# Nanobody variants against a bacterial TfoX N-terminal domain-containing protein

The starting design was a nanobody that sat with all three CDRs against a mostly helical face of a bacterial TfoX N-terminal domain-containing protein.

Target: MPFSASLADRVRDAVAREPGVAEKRMFGGLAFLHRGNMLVGVHGDSLIARLGAEAADIALVESGVRPFDLTGTPMKGWVIVDADAIDSDVALRDWIGLALQFVRTLPPKASKSAGAPRKSSRPG

Starting nanobody: QLQLVESGGGLVQAGGSMRLSCAASRNIYFDVLGWHRQAPGKQRELVAKIIGFLKKYADSVKGRFTISRDNTKNTVYLQMNSLKVEDTAVYYCAAKPFSSGQRYWGQGTQVTVSS

Modelled complex:
């Protein structure tokens, strides 16, 4: 399952000055993590964005935006933004900016700790 | 504490236009801002909301009302066009800070649309 290398490059450029962003290959796509929390991802030609529940609810009324349901069940606080809605770098940076604002409020994940109990937290 | 002050309400004839303003006491770009309204004897209802560049409208006002913001003035606006008598209500500005679950309300401004 390929992901767009050109979209990945555009996202990489957009977050180049944001400290704490790392890339990780994940099921069929490329994830960009901010301090261990998924920020955005590239899947095919689409952008996955973690916006939190309120912003995602508003975003879903936009053309080219749909629920993130690649796991079979829609995840609250997450959207998929289709290629047509991010064809300009201005639009792409706006989506990434909204995701950054939400993800910056999350505690960092150093989630390589084996066996540690996790506090209950929900994707926003 | 976030403070919200509405202005711009009043009396207007049906078919007319009016702009409401809501000044916030701090920067609000990433907060969820909105306008709600309450007509006599009815429950308060959402009119429009905005976060960043994203906007959402109630079906009853879509195409007639526009929410917008001036970030340099920490102010959110509601432009109301093609007003109808049924738009008569007290209009409230609301904000939900991004880092808090608590919603804050302004005092409200009366909008009266006469035929």
């Amino acid at each position: 399952m390929p992901f767009s290398a050109s979209l990945a490059d555009r996202v990489r450029d957009a977050v180049a000055r944001e400290p704490g962003v790392a890339e990780k290959r994940m099921f069929g796509g490329l994830a960009f993590l901010h301090r261990g929390n998924m920020l955005v991802g590239v899947h095919g030609d689409s952008l996955i964005a973690r916006l939190g529940a309120e912003a995602a609810d508003i975003a879903l009324v936009e053309s080219g935006v749909r629920p993130f349901d690649l796991t079979g069940t829609p995840m609250k606080g997450w959207v998929i933004v289709d290629a047509d809605a991010i064809d300009s770098d201005v639009a792409l940076r706006d989506w990434i900016g909204l995701a950054l604002q939400f993800v910056r409020t999350l505690p960092p994940k150093a989630s390589k700790s084996a066996g540690a109990p996790r506090k209950s937290s929900r994707p926003g | 504490q976030l403070q919200l002050v509405e202005s711009g309400g009043g009396l207007v004839q049906a078919g007319g236009s009016m702009r409401l303003s809501c000044a916030a006491s701090r920067n609000i770009y990433f907060d969820v801002l909105g306008w709600h309204r309450q007509a006599p004897g009815k429950q308060r209802e959402l009119v429009a909301k905005i976060i960043g560049f994203l906007k959402k409208y109630a079906d009853s006002v879509k195409g007639r009302f526009t929410i917008s913001r001036d970030n340099t003035k920490n102010t959110v606006y509601l432009q109301m066009n093609s007003l109808k008598v049924e738009d008569t209500a007290v209009y409230y500005c609301a904000a939900k800070p991004f880092s808090s679950g608590q919603r804050y309300w302004g005092q409200g401004t009366q909008v009266t649309v006469s035929s």

In the nanobody's CDR2, Ile51, Phe53 and Leu54 covered a hydrophobic patch around target Ile58, Trp95 and Leu98. Binder Lys49, Lys56 and Lys96 formed salt bridges along an acidic edge made by target Glu54 and Asp57, while binder Phe30 and Phe98 lay against target Gln101.

All structures and binding effects here are computed estimates that only experiments could confirm. Numbering runs sequentially along each chain and follows no antibody scheme. Each variant was made from the best nanobody so far, the incumbent, and compared with it.

1. V32T with L54E was predicted to destabilize the complex severely. Binder Val32 had touched target Glu54, and binder Leu54 had nestled among target Ala59, Glu62, Trp95 and Leu98. The variant could not be placed reliably. A carboxylate in that largely nonpolar pocket, beside another acid, was a plausible cause, though the mutations were not separated.

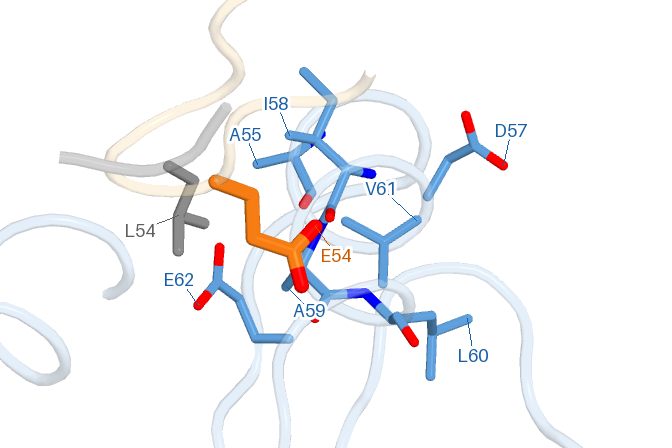
L54E overlaid on the earlier pose near target Ile58, Ala59 and Glu62, with the old side chain gray, the new one orange and target residues blue. The close-ups each come from a single predicted structure, whose polar contacts are dashed; the description keeps to bonds found in a majority of the models.

2. With F30V and L54H, predicted affinity fell steeply. Binder Phe30 had rested against target Leu98 and Gln101, but no dependable binding mode emerged for the variant. Valine offers less surface than phenylalanine, and histidine is more polar than leucine, so either could have eroded the hydrophobic contact.

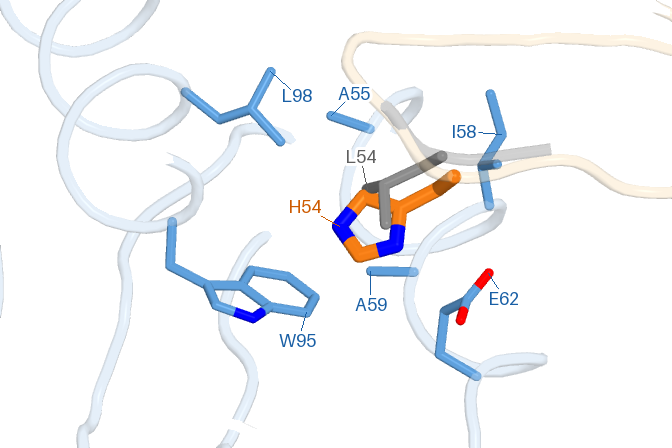
L54H superimposed on the earlier pose, among target Ala59, Glu62, Trp95 and Leu98.

3. F30L with F98Y left the modelled interaction about as strong as before, and neither was kept. Binder Leu30 retained target Gln101 but lost Leu98. Binder Tyr98 preserved the contacts with target Gln101 and Phe102, reached Ala55 and hydrogen-bonded to the backbone of target Leu51. Gains and losses may have cancelled, or the new bond may merely have repaid the cost of taking a hydroxyl out of water.

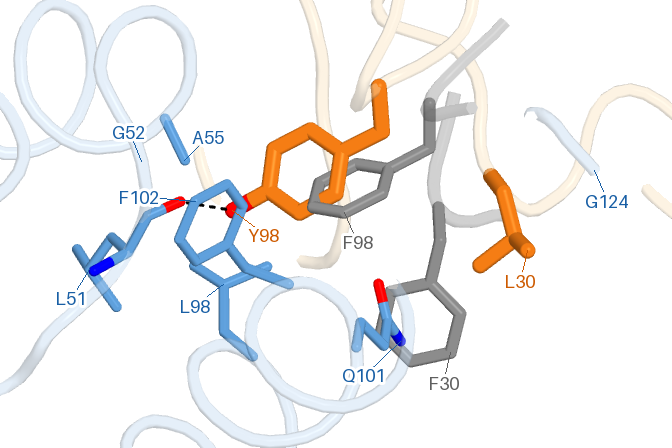
F98Y and F30L with target Leu51, Ala55, Leu98, Gln101 and Phe102.

4. The predicted effect of V32E with G52N was negative. Binder Asn52 leaned on target Leu98, which glycine had only grazed, and both it and the Phe30 backbone hydrogen-bonded to target Gln101. However, binder Glu32 put a negative charge beside target Glu54. Binder Lys49 and Lys56 also lost their salt bridges to target Asp57, and Lys56 left target Val61. Repulsion at the acidic edge probably outweighed the new bonds.

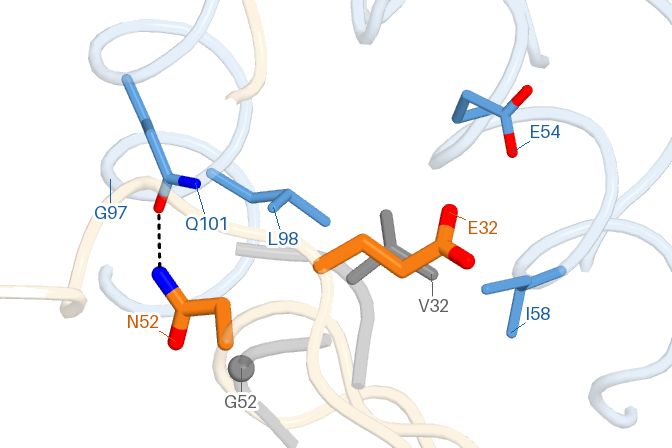
V32E and G52N with target Glu54, Leu98 and Gln101.

5. G52N with S99A was predicted to stabilize the complex, and this variant became the incumbent. Binder Asn52 again met target Leu98, and the hydrogen bonds from Asn52 and the Phe30 backbone to target Gln101 returned, now with the salt bridges intact. Binder Ala99 brushed target Thr105, where serine had made no lasting contact. The contacts suggested asparagine as the main contributor, although it was never tested alone.

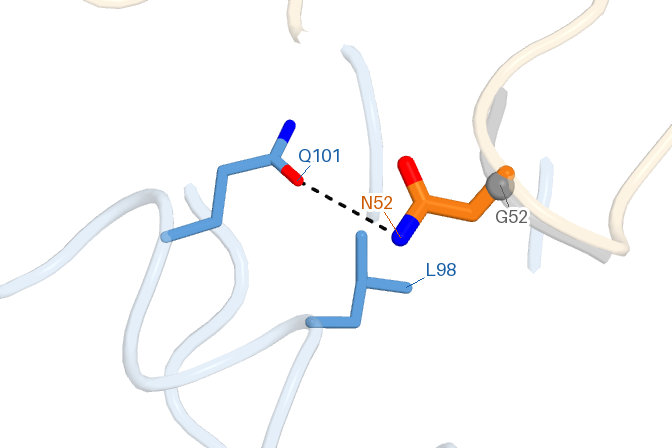
G52N beside target Leu98 and Gln101.

6. The modelled interaction got weaker with I51L and F53H. Binder Leu51 touched target Ala55, Ile58 and Leu98, just as isoleucine had. Binder Phe53 had covered target Asp94, Trp95 and Leu98, whereas histidine only skimmed Asp94. The backbone bond from binder Phe30 to target Gln101 also disappeared. Losing the nonpolar ring seemed the likelier cause.

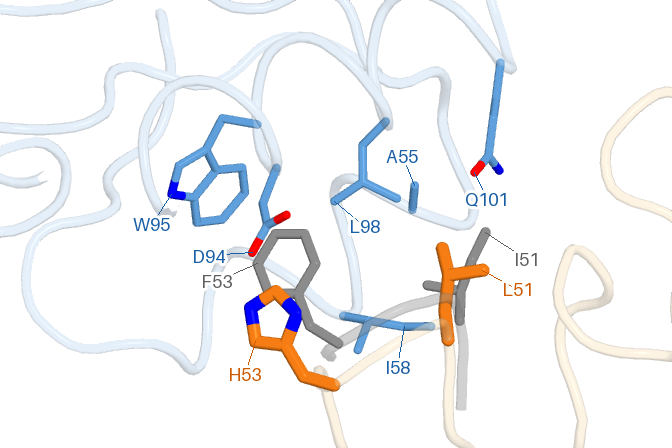
I51L and F53H with target Ala55, Ile58, Asp94, Trp95 and Leu98.

7. K49H with K56H had a strongly negative predicted effect. Binder Lys49 had paired with target Glu54 and Asp57, binder Lys56 with Asp57, and both had lain along target Ile58. The variant's placement was uncertain. Histidine is shorter than lysine and mostly uncharged at neutral pH, so it probably could not sustain those salt bridges.

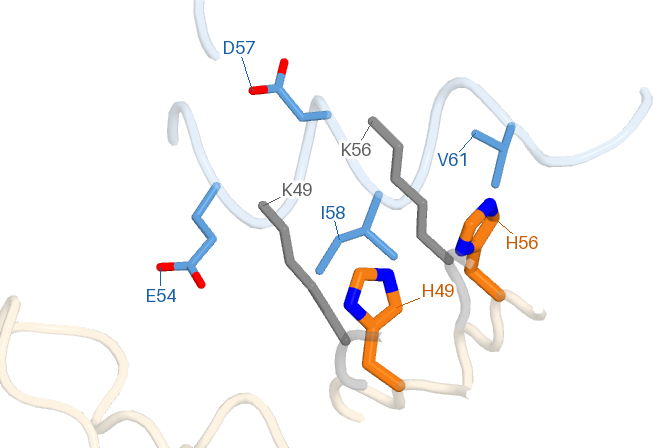
K49H and K56H with target Glu54, Asp57, Ile58 and Val61.

8. Predicted affinity was essentially unchanged by F30T, and the incumbent stayed. Like phenylalanine, binder Thr30 touched target Gln101 and hydrogen-bonded to it through the backbone. The aromatic ring therefore appeared dispensable, as might be expected where the main chain supplies part of the contact.

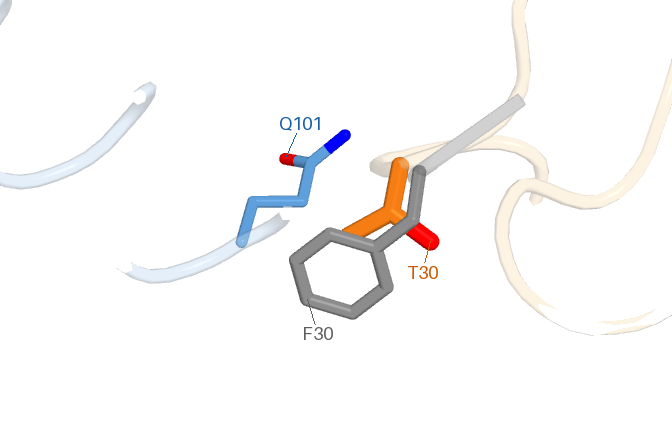
F30T beside target Gln101.

9. V32R with L54M made the modelled interaction much weaker. No trustworthy pose remained to show why. Arginine might have complemented target Glu54 in charge, but it is far bulkier than valine. Methionine, though hydrophobic, lacks the branched shape that binder Leu54 presented to the pocket by target Trp95.

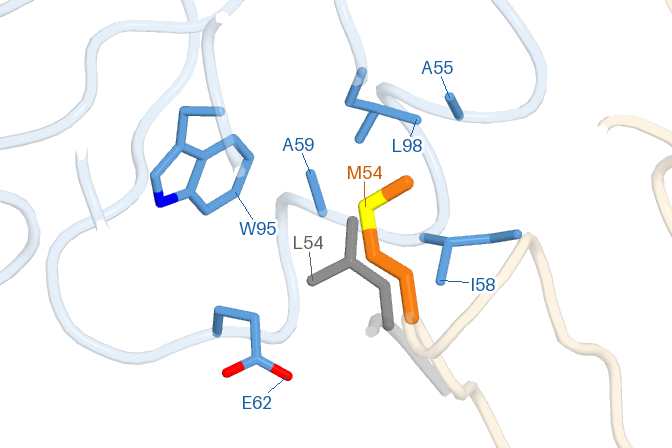
L54M overlaid on the earlier pose, with target Ala59, Glu62, Trp95 and Leu98.

10. L54Y and F98P together were predicted to destabilize the complex greatly. Binder Leu54 had filled its pocket and binder Phe98 had met target Gln101 and Phe102, but the variant found no convincing position. Tyrosine may have been too large for the pocket, and proline may have distorted CDR3.

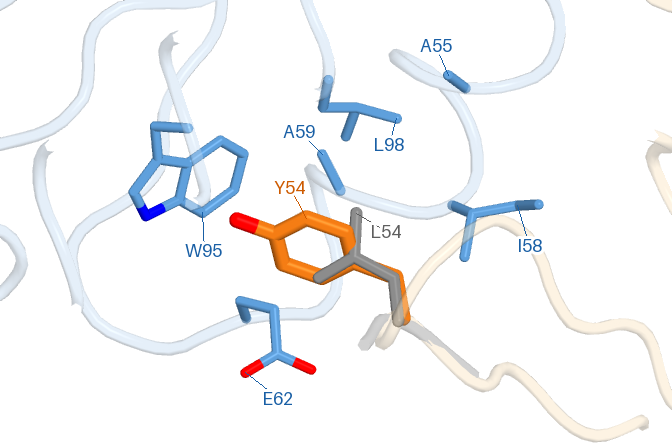
L54Y placed on the earlier pose, among target Ala59, Glu62, Trp95 and Leu98.

11. The predicted effect of I51V was neutral, so the incumbent stood. One carbon smaller, binder Val51 still met target Ala55 and Ile58 but no longer reached Leu98. That contact apparently mattered little, perhaps because neighbouring CDR2 residues already covered the same leucine.

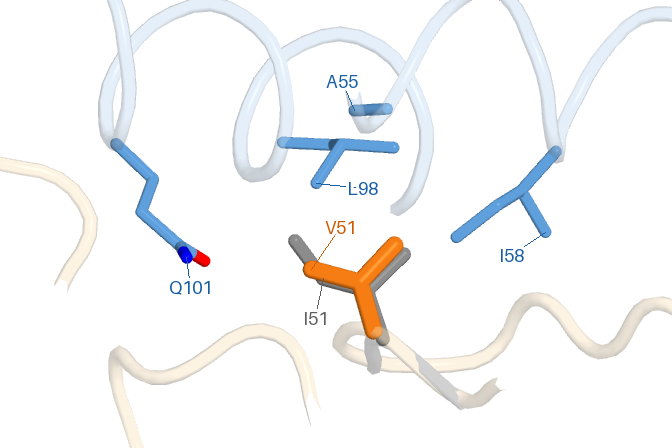
I51V with target Ala55, Ile58 and Leu98.

12. When V32I accompanied I51V, predicted affinity rose, and both were carried forward. Binder Ile32 stayed against target Glu54, binder Val51 again gave up target Leu98, and binder Phe98 gained target Ala55. The Phe30 backbone bond to target Gln101 and the Lys49 bridge to target Asp57 were lost, so the contacts did not readily explain the gain. Since I51V alone had been neutral, the benefit presumably came from V32I or from the pairing.

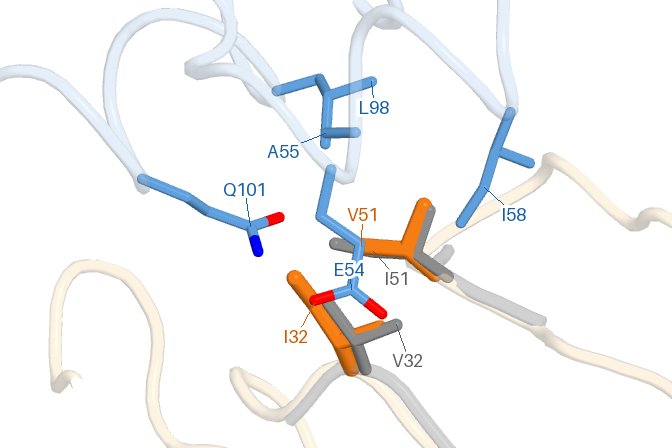
V32I and I51V with target Glu54, Ala55, Ile58 and Leu98.

13. Predicted affinity fell sharply with V51T and K55R. Binder Val51 had sat on target Ala55 and Ile58, while binder Lys55 had only glanced off target Ile58, Val61 and Glu62. The new pose was unreliable. Threonine resembles valine in size but would bring a hydroxyl to a nonpolar surface, a possible cause that could not be separated from the arginine's effect.

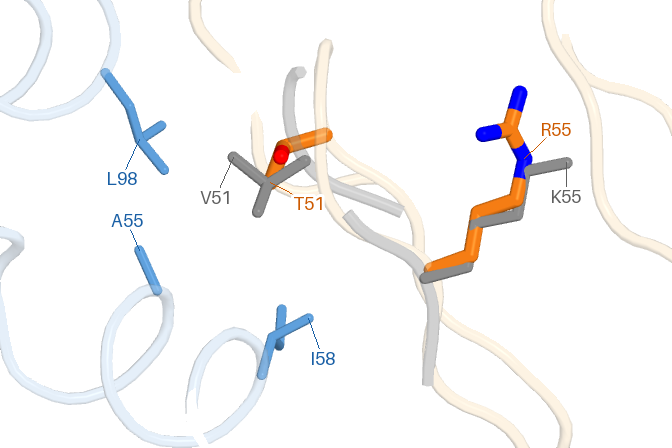
V51T and K55R superimposed on the earlier pose, with target Ala55, Ile58 and Leu98.

14. K56S alone was predicted to destabilize the complex severely. Binder Lys56 had bridged to target Asp57 and stretched across Ile58 and Val61, whereas serine scarcely reached Ile58. In CDR3, Phe98 lost target Ala55 and Ala99 lost target Thr105. The lysine's charge and long aliphatic stem seemed to help seat the whole nanobody.

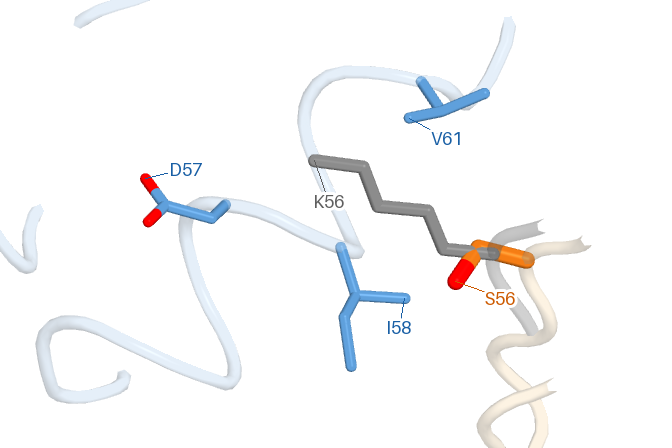
K56S with target Asp57, Ile58 and Val61.

15. With V51W, the modelled interaction became far weaker. Binder Val51 had fitted against target Ala55 and Ile58, and no credible arrangement was found with tryptophan. Because both valine and isoleucine had been accommodated, the large indole probably exceeded the available space.

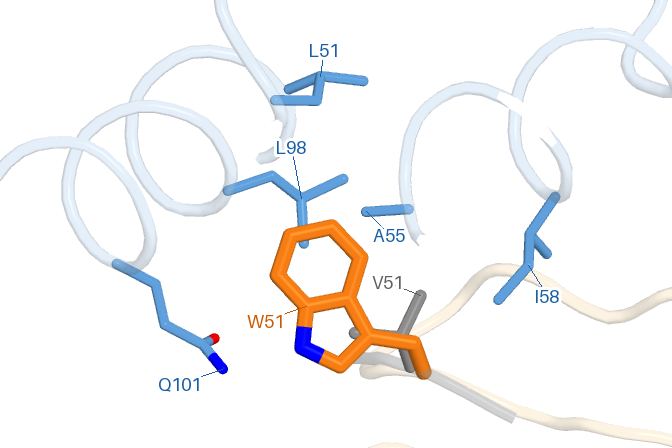
V51W with target Ala55, Ile58, Leu98 and Gln101.

16. F98I had a positive predicted effect and joined the incumbent. Binder Ile98 kept the contacts with target Gln101 and Phe102 and dropped the one with Ala55. No added contact accounted for the improvement, but a compact, branched side chain may have fitted this helix surface more comfortably than a ring.

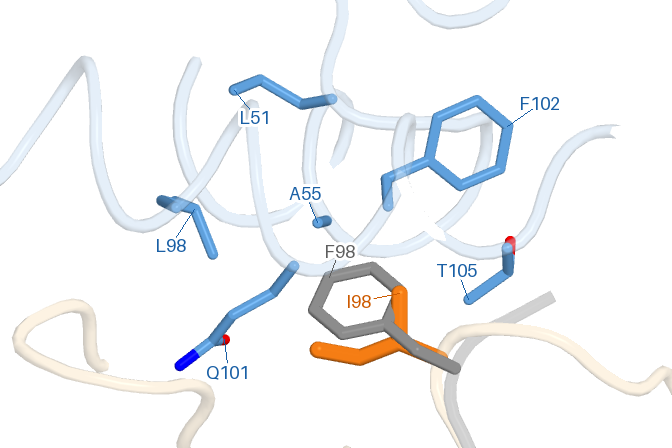
F98I with target Ala55, Gln101, Phe102 and Thr105.

17. I32M with L54H brought a large fall in predicted affinity. Binder Ile32 had adjoined target Glu54, and binder Leu54 had occupied the pocket by target Trp95. As with every other replacement of that leucine, the binding geometry became uncertain. This pattern implicated histidine, without clearing methionine.

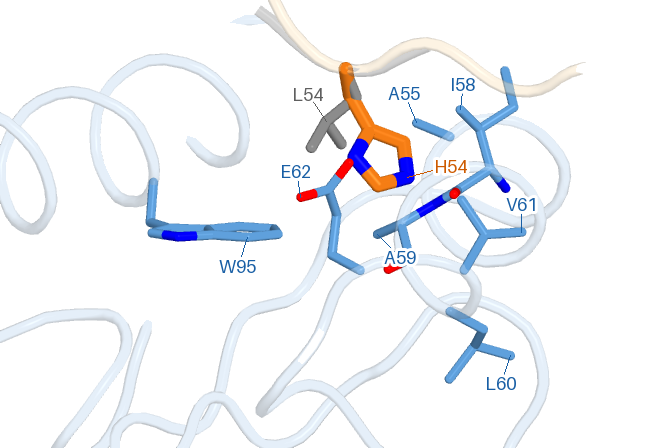
L54H overlaid on the earlier pose, near target Ala59, Glu62 and Trp95.

18. F30T with K96Y weakened the modelled interaction. Binder Thr30 maintained the contact with target Gln101. Binder Tyr96 made only marginal contact with target Glu54, where lysine had formed a salt bridge, and binder Arg103 lost its own bridge to that glutamate. F30T had been neutral in an earlier incumbent, so the missing positive charge was the likelier explanation.

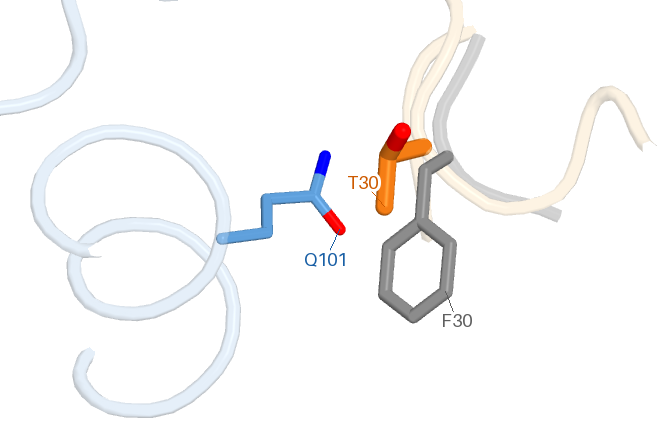
F30T next to target Gln101.

The best design overall was variant 16, which carried V32I, I51V, G52N, F98I and S99A. Its interface was predicted with confidence, and its modelled interaction was far stronger than that of the starting nanobody.

Final nanobody: QLQLVESGGGLVQAGGSMRLSCAASRNIYFDILGWHRQAPGKQRELVAKIVNFLKKYADSVKGRFTISRDNTKNTVYLQMNSLKVEDTAVYYCAAKPIASGQRYWGQGTQVTVSS

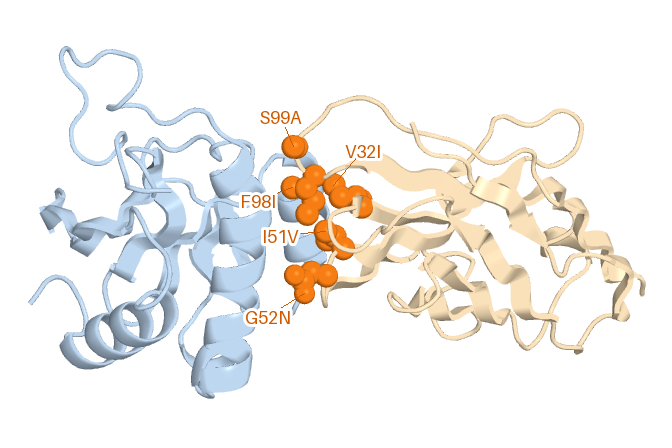
The final complex, with the target pale blue, the binder pale orange and side chains that differ from the start as orange spheres.

Against this target, the predictions favored a closely fitted hydrophobic centre bordered by positive charge. The centre called for a small aliphatic residue at binder position 51 against target Ala55 and Ile58, phenylalanine at 53 over target Trp95 and Leu98, and leucine at 54 in the adjoining pocket. The evidence for the last two came only from paired mutations. At the border, binder Lys49, Lys96 and Arg103 paired with target Glu54, and binder Lys56 with target Asp57.

Around that core, the favored binder combination had isoleucine at 32 and 98, alanine at 99, and asparagine at 52 to hydrogen-bond with target Gln101. Position 30 tolerated smaller side chains. The predictions argued against placing acids near the target's acidic edge, replacing the bridging lysines with neutral residues, or adding much bulk or polarity at binder positions 51 and 54.